# Side-chain edits to an antibody Fv against a ferredoxin domain protein

The target was a (2Fe-2S) ferredoxin domain-containing protein from Eubacteriales.

Target sequence: MKFSVCVGSACHVKGSYNVLLTLRQLVEEYSLHDQVEVAQMFCDGECVEGVKVRIDDQEIVSLTGAGTRDFFFEKCGHLIEQQ

Starting Fv (VH and VL, each numbered sequentially): VH: QVQLQQPGAELVKPGASVKLSCKASGYTITGYEMNWVKQRPGQGLEWIGNIVAYFDFINYNERFKSKATLTVDTSSSTAYMQLSSLTSDDSAVYYCARGDLLDLKMDYWGQGTLVTVSA VL: EIVMTQAAPSVPVTPGESVSISCRSSKSLLDLDGNTWLYWFLQRPGQSPQLLIYRVSNRFSGVPDRFSGSGSGTAFTLRISRVEAEDVGVYYCLQDYSKEDTFGAGTKLELK

All structures and binding outcomes described here were predicted by computation, and none was measured.

1. The predicted effect of VL L32→T, in CDR-L1, was to weaken binding. A small polar side chain replaced a hydrophobic one, but neither design could be placed reliably on the target, so no contact explained the difference. The starting design remained the incumbent.

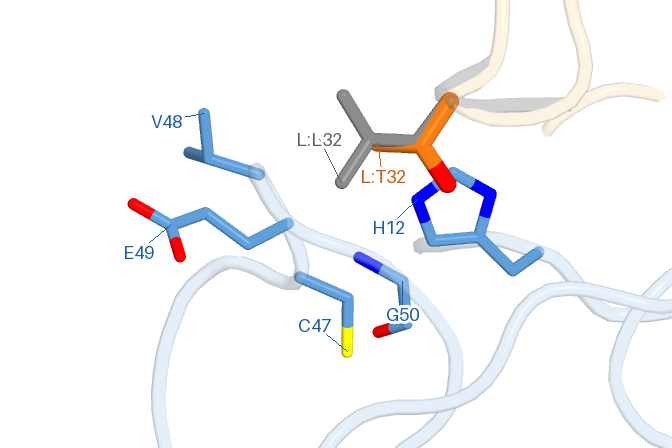
VL L32→T near target H12, V48 and E49, with the old side chain overlaid in gray, the new one in orange and target residues in blue. Throughout, dashed lines are the polar contacts of just the one model drawn; the description keeps to bonds found in a majority of the models.

2. Carrying VH F57→M and VL S98→L, the binder was expected to attach more firmly. A well-defined binding mode emerged, with VH M57 in CDR-H2 resting against target V7 and Y17, and VL L98 in CDR-L3 grazing target A10 and C11. Flexible methionine may have fitted that hydrophobic patch better than a rigid ring, although neither edit was tested alone. Both were carried forward.

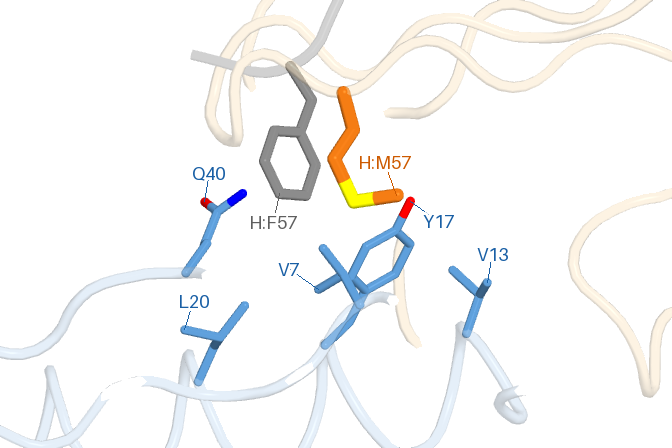
VH F57→M beside target V7, V13 and Y17.

3. When VH M57→Y and VL L98→S were introduced, the modelled complex was far weaker. The methionine that had met target V7 and Y17 was gone, as was the leucine near target A10 and C11, and the binder's position became uncertain again. Like the starting design, this variant paired an aromatic VH 57 with serine at VL 98, leaving their roles unseparated. The incumbent was retained.

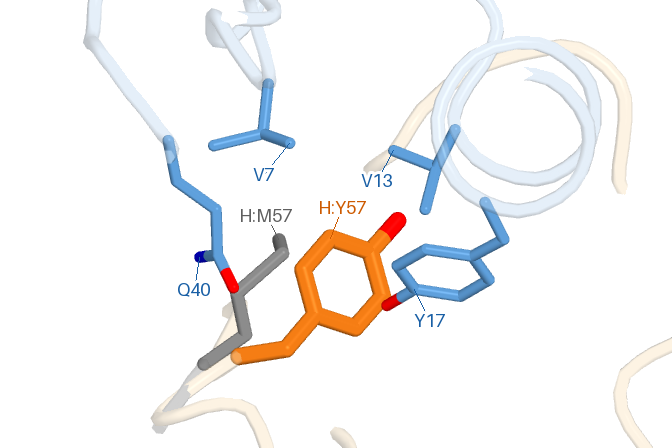
VH M57→Y overlaid on the earlier pose, with target V7 and Y17.

4. The computed effect of VH F55→Q, VH D103→S and VL L32→S was to weaken binding greatly. VH F55 had lain against target helix residues Y17, L20, L21 and R24 and had also met target Q40, with which it shared a backbone hydrogen bond. VH D103 had skimmed target K14, and VL L32 had rested on target E49. The variant had no dependable placement and was discarded. Polar glutamine facing a largely hydrophobic surface was a plausible cause, though not an isolated one.

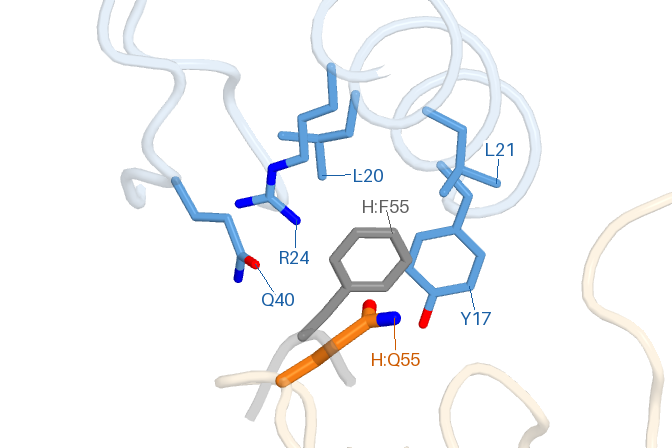
VH F55→Q overlaid on the earlier pose, with target Y17, L20, L21, R24 and Q40.

5. With VH L104→G in CDR-H3, the binder was predicted to hold the target more firmly. Leucine and glycine alike made only marginal contact with target K14, and the changes appeared elsewhere. VH E33 gained a salt bridge to target K14 and VH L102 settled against target N18 and L21, while VH M57 left target Y17 and VH L101 left target L21. Reduced bulk or a freer backbone may have let the loop reseat. The variant became the incumbent.

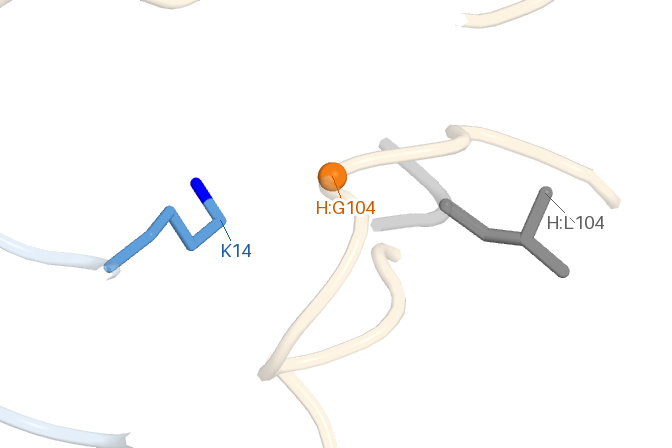
VH L104→G near target K14.

6. When VH M57→Y and VL K99→R were made together, the predicted complex was much weaker. VH M57 had touched target V7, and VL K99 had hydrogen-bonded to the backbone of target V7 and G8 while lying along target G8, S9 and V13. No reliable binding mode remained, and neither edit was kept. As in round 3, tyrosine may have fitted poorly at VH 57, but arginine's broader tip could also have disturbed the backbone contacts.

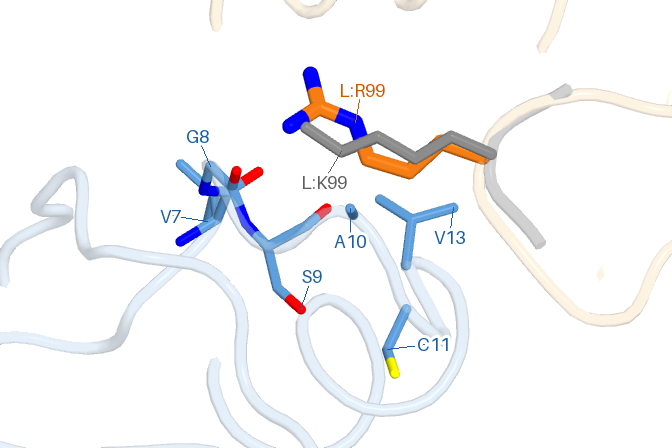
VL K99→R overlaid on the earlier pose, with target V7, G8, S9 and V13.

7. What VH V52→E, VH D100→L and VH G104→W did to predicted binding was to weaken it sharply. VH V52 had leaned on target Y17, and the other two residues had sat at the edge of target K14. The new contacts could not be assigned. A charge against the tyrosine ring, a lost acid near the lysine and renewed bulk at VH 104 were all possible causes. The incumbent stood.

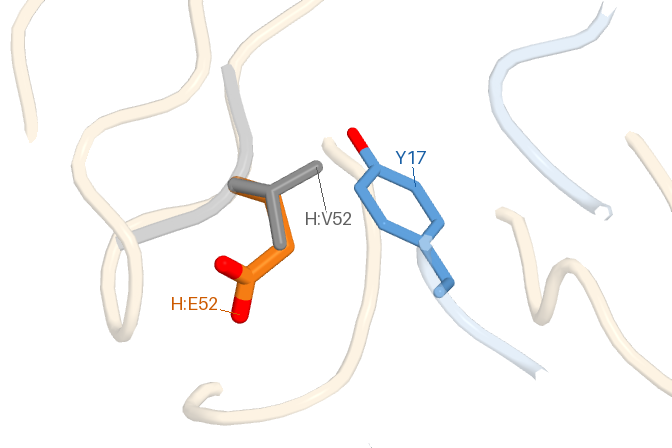
VH V52→E overlaid on the earlier pose, with target Y17.

8. Carrying VH L101→W, VL Y97→I and VL K99→R, the binder was expected to attach far less firmly. Previously VH L101 had contacted target Y17, VL Y97 had brushed target C11 and H12, and VL K99 had bonded to the backbone of target V7 and G8. The variant could not be positioned with confidence and was dropped. Arginine at VL 99 had again accompanied a large loss, although the bulky tryptophan was also suspect.

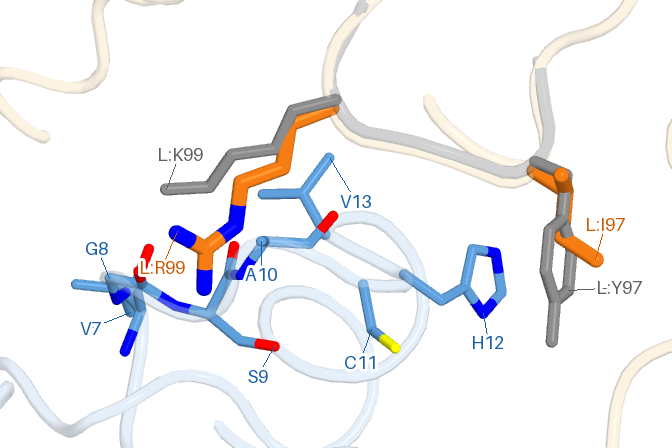
VL K99→R and VL Y97→I overlaid on the earlier pose, with target V7 through V13.

9. When VL D96→Q and VL Y97→I were introduced into CDR-L3, the computed complex was tighter. At VL 96, a salt bridge with target K14 became a hydrogen bond. VL I97 nestled against target H12 and made a backbone hydrogen bond to it, where tyrosine had hardly engaged. VH M57 also reached target F42, and VH L101 left target Y17. A neutral partner may have sufficed for target K14 because VH E33 still offset its charge. Both edits were adopted, and the result suggested that isoleucine alone had not caused the loss in round 8.

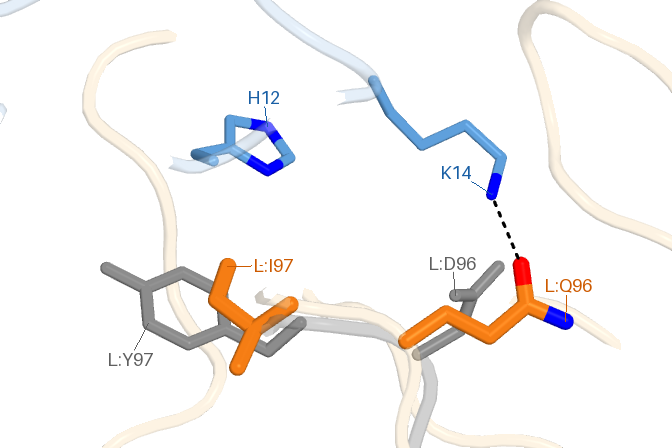
VL Y97→I and VL D96→Q with target H12 and K14.

10. The modelled effect of VH E33→Y, VH Y54→I and VL L32→E was to weaken binding severely. The edits removed the acid paired with target K14, the ring lying on target L21 and the leucine against target E49, respectively, and left no trustworthy placement. Loss of the salt bridge, or repulsion between VL E32 and target E49, may have contributed. The incumbent was unchanged.

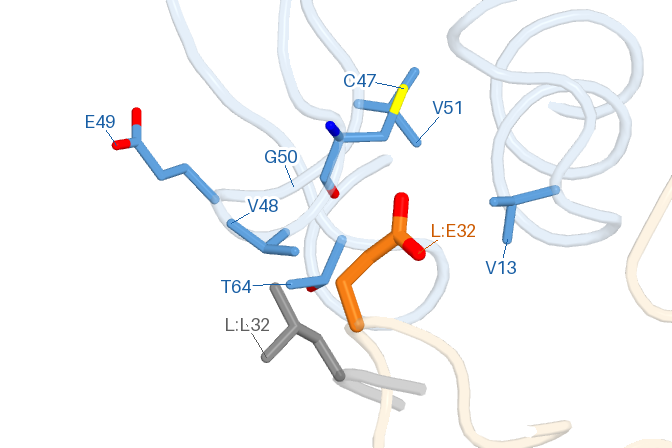
VL L32→E among target V48, E49, G50 and T64.

11. Bearing VH Y54→L and VL L32→T, the binder was predicted to attach with about equal firmness. VH L54 only skirted target L21 and R24, whereas tyrosine had sat against L21. VL T32 kept the contact with target E49 and added G50. VH F55 gained target R24, but VH M57 lost target F42 and VL D33 lost target G65. Gains and losses appeared to cancel, and the incumbent stayed.

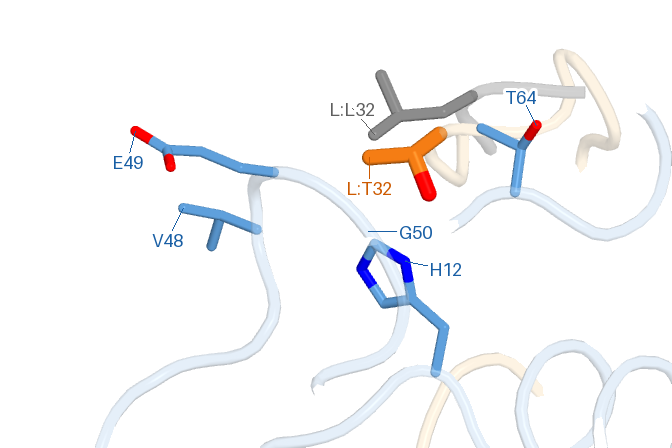
VL L32→T beside target V48, E49 and G50.

12. When VH Y54→H and VH F55→I were placed in CDR-H2, the predicted complex was far weaker. VH H54 exchanged packing against target L21 for a hydrogen bond to target R24. VH I55 kept target Y17 and the backbone bond to target Q40, but no longer lay against target L20, L21 or Q40. VH M57 shifted from target F42 to Y17, VL D33 gained a hydrogen bond to target T64, and VL D31 and VL W37 both lost target H12. The new polar bonds apparently did not compensate for poorer coverage of the helix and the histidine. Neither edit was kept.

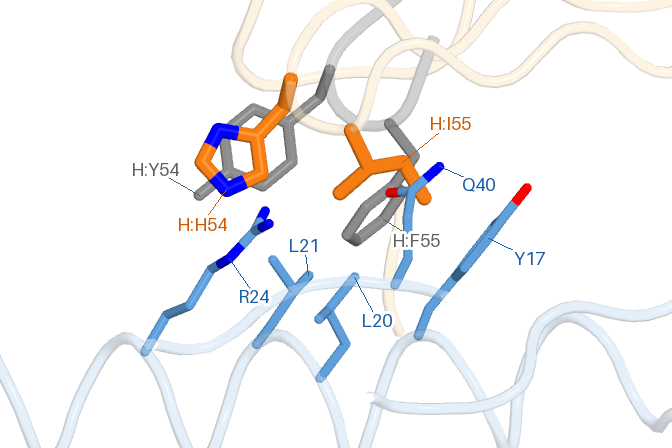
VH F55→I and VH Y54→H with target Y17, L20, L21, R24 and Q40.

13. The predicted effect of VH Y54→L, VL L32→T and VL W37→E was to strengthen binding. VL W37 had covered target H12 and K14, whereas glutamate scarcely reached K14. VL T32 moved from target E49 to V48 and G50 and formed a backbone hydrogen bond with target H12, while VL D31 lost its bond to that histidine. VH 54 traded target L21 for a backbone hydrogen bond to target R24. VH M57 and VH L101 regained target Y17, the former leaving target F42, and the packing of VH F55 shifted from target Q40 to R24. Only VL W37→E distinguished this variant from that of round 11, so it made the difference in this background, perhaps by making room for the loops to resettle. All three edits entered the incumbent.

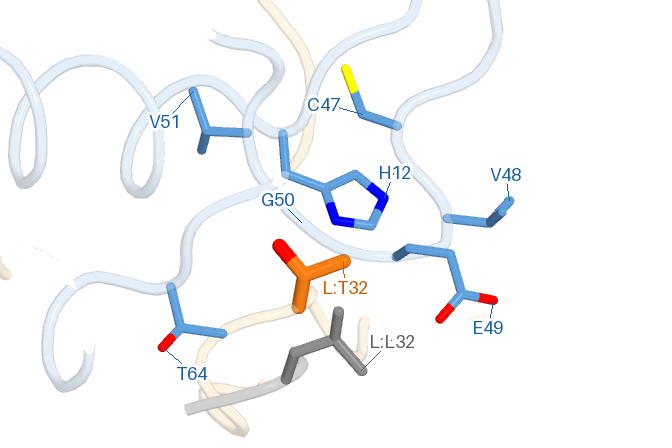
VL L32→T with target H12, V48, E49 and G50.

14. Carrying VH F55→V and VL K99→S, the binder was expected to attach about as firmly as before. Valine still met target Y17, L20 and L21, but gave up target R24 and the bond to target Q40. Serine lost the bond to the target V7 backbone and only grazed target S9 and V13. VH L54 replaced VH L102 on target L21, VL L98 gained target C11, VH M57 left target Y17, and the VH E33 salt bridge to target K14 disappeared. The ring, the lysine and the salt bridge thus seemed dispensable here, possibly because the helix stayed covered, unlike in round 12. The incumbent was retained.

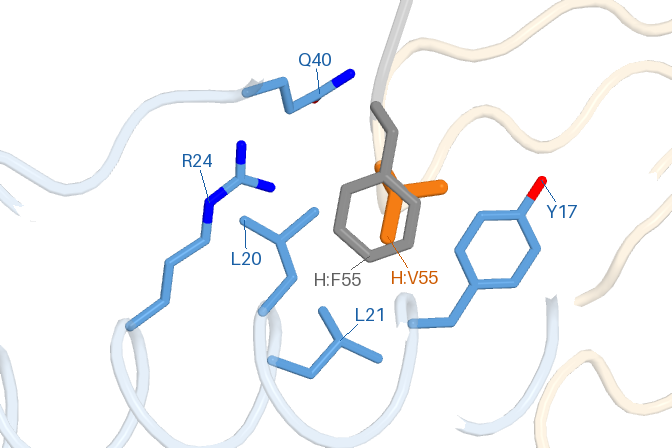
VH F55→V facing target Y17, L20, L21 and R24.

15. When VH D100→E, VL D31→Y and VL R55→F were introduced, the modelled complex was weaker. VH 100 remained at the fringe of target K14, and VL 55 lost its faint contact there. VL Y31 extended beyond target H12 to G15 and V48. VL E37, VL Q96 and VL I97 gained interactions with target H12, but VL T32 lost its bond to that residue and its contact with target G50, and VH M57 left target Y17. Tyrosine may have crowded the neighbouring threonine, though the contacts gave no clear explanation. The edits were not kept.

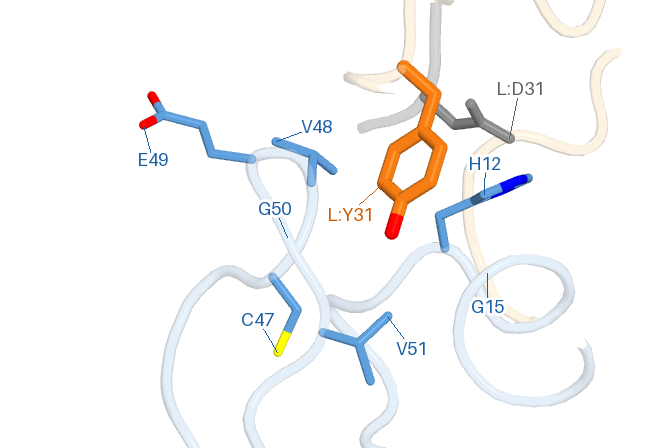
VL D31→Y near target H12, G15 and V48.

16. The computed effect of VL T32→S was to leave binding about as it was. Serine kept the backbone hydrogen bond with target H12 and added another hydrogen bond to it, but lost contact with target V48 and G50. The polar gain plausibly balanced the missing methyl group, and threonine was retained.

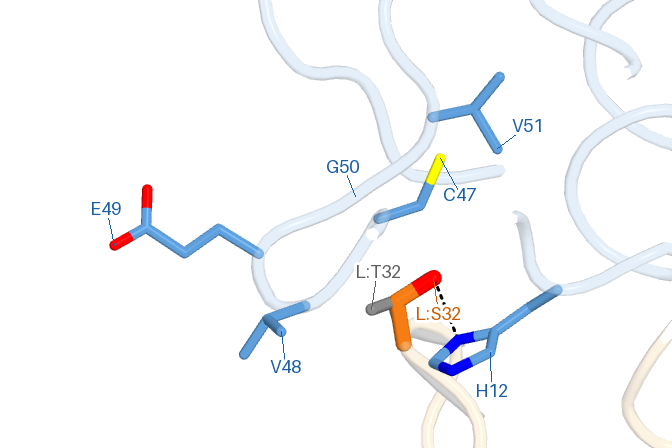
VL T32→S beside target H12, V48 and G50.

The best design was that of round 13, which had a confidently modelled interface and was predicted to bind far better than the starting Fv. It carried VH Y54→L, F57→M and L104→G, together with VL L32→T, W37→E, D96→Q, Y97→I and S98→L.

Final Fv: VH: QVQLQQPGAELVKPGASVKLSCKASGYTITGYEMNWVKQRPGQGLEWIGNIVALFDMINYNERFKSKATLTVDTSSSTAYMQLSSLTSDDSAVYYCARGDLLDGKMDYWGQGTLVTVSA VL: EIVMTQAAPSVPVTPGESVSISCRSSKSLLDTDGNTELYWFLQRPGQSPQLLIYRVSNRFSGVPDRFSGSGSGTAFTLRISRVEAEDVGVYYCLQQILKEDTFGAGTKLELK

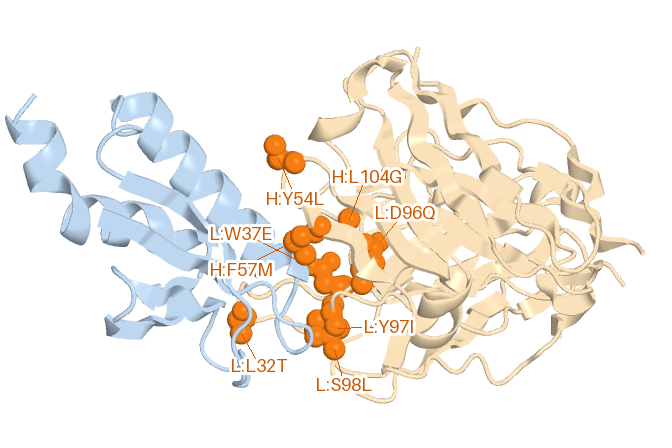
The whole final complex, with the target in pale blue, the binder in pale orange and side chains that differ from the start as orange spheres.

The predictions favored hydrophobic coverage of target Y17, L20, L21 and nearby V7, supplied by VH V52, F55, M57, L101 and L102, with glycine at VH 104. At VH 55, continued contact with the helix seemed to matter more than aromaticity. Around target H12, they favored a small hydroxyl side chain at VL 32, isoleucine at VL 97 and glutamate over tryptophan at VL 37, although VL T32 had been unfavorable alone in the starting design. Target K14 took acidic or amide partners at VH 33 and VL 96, and the target backbone took hydrogen bonds from VL D33 and VL K99, though the salt bridge and the VL K99 bond could be traded for other contacts. The predictions disfavored combinations containing tyrosine at VH 57, arginine at VL 99, polar residues at VH 52 or 55, tryptophan at VH 101 or 104, or an acid at VL 32, none of which was tested alone.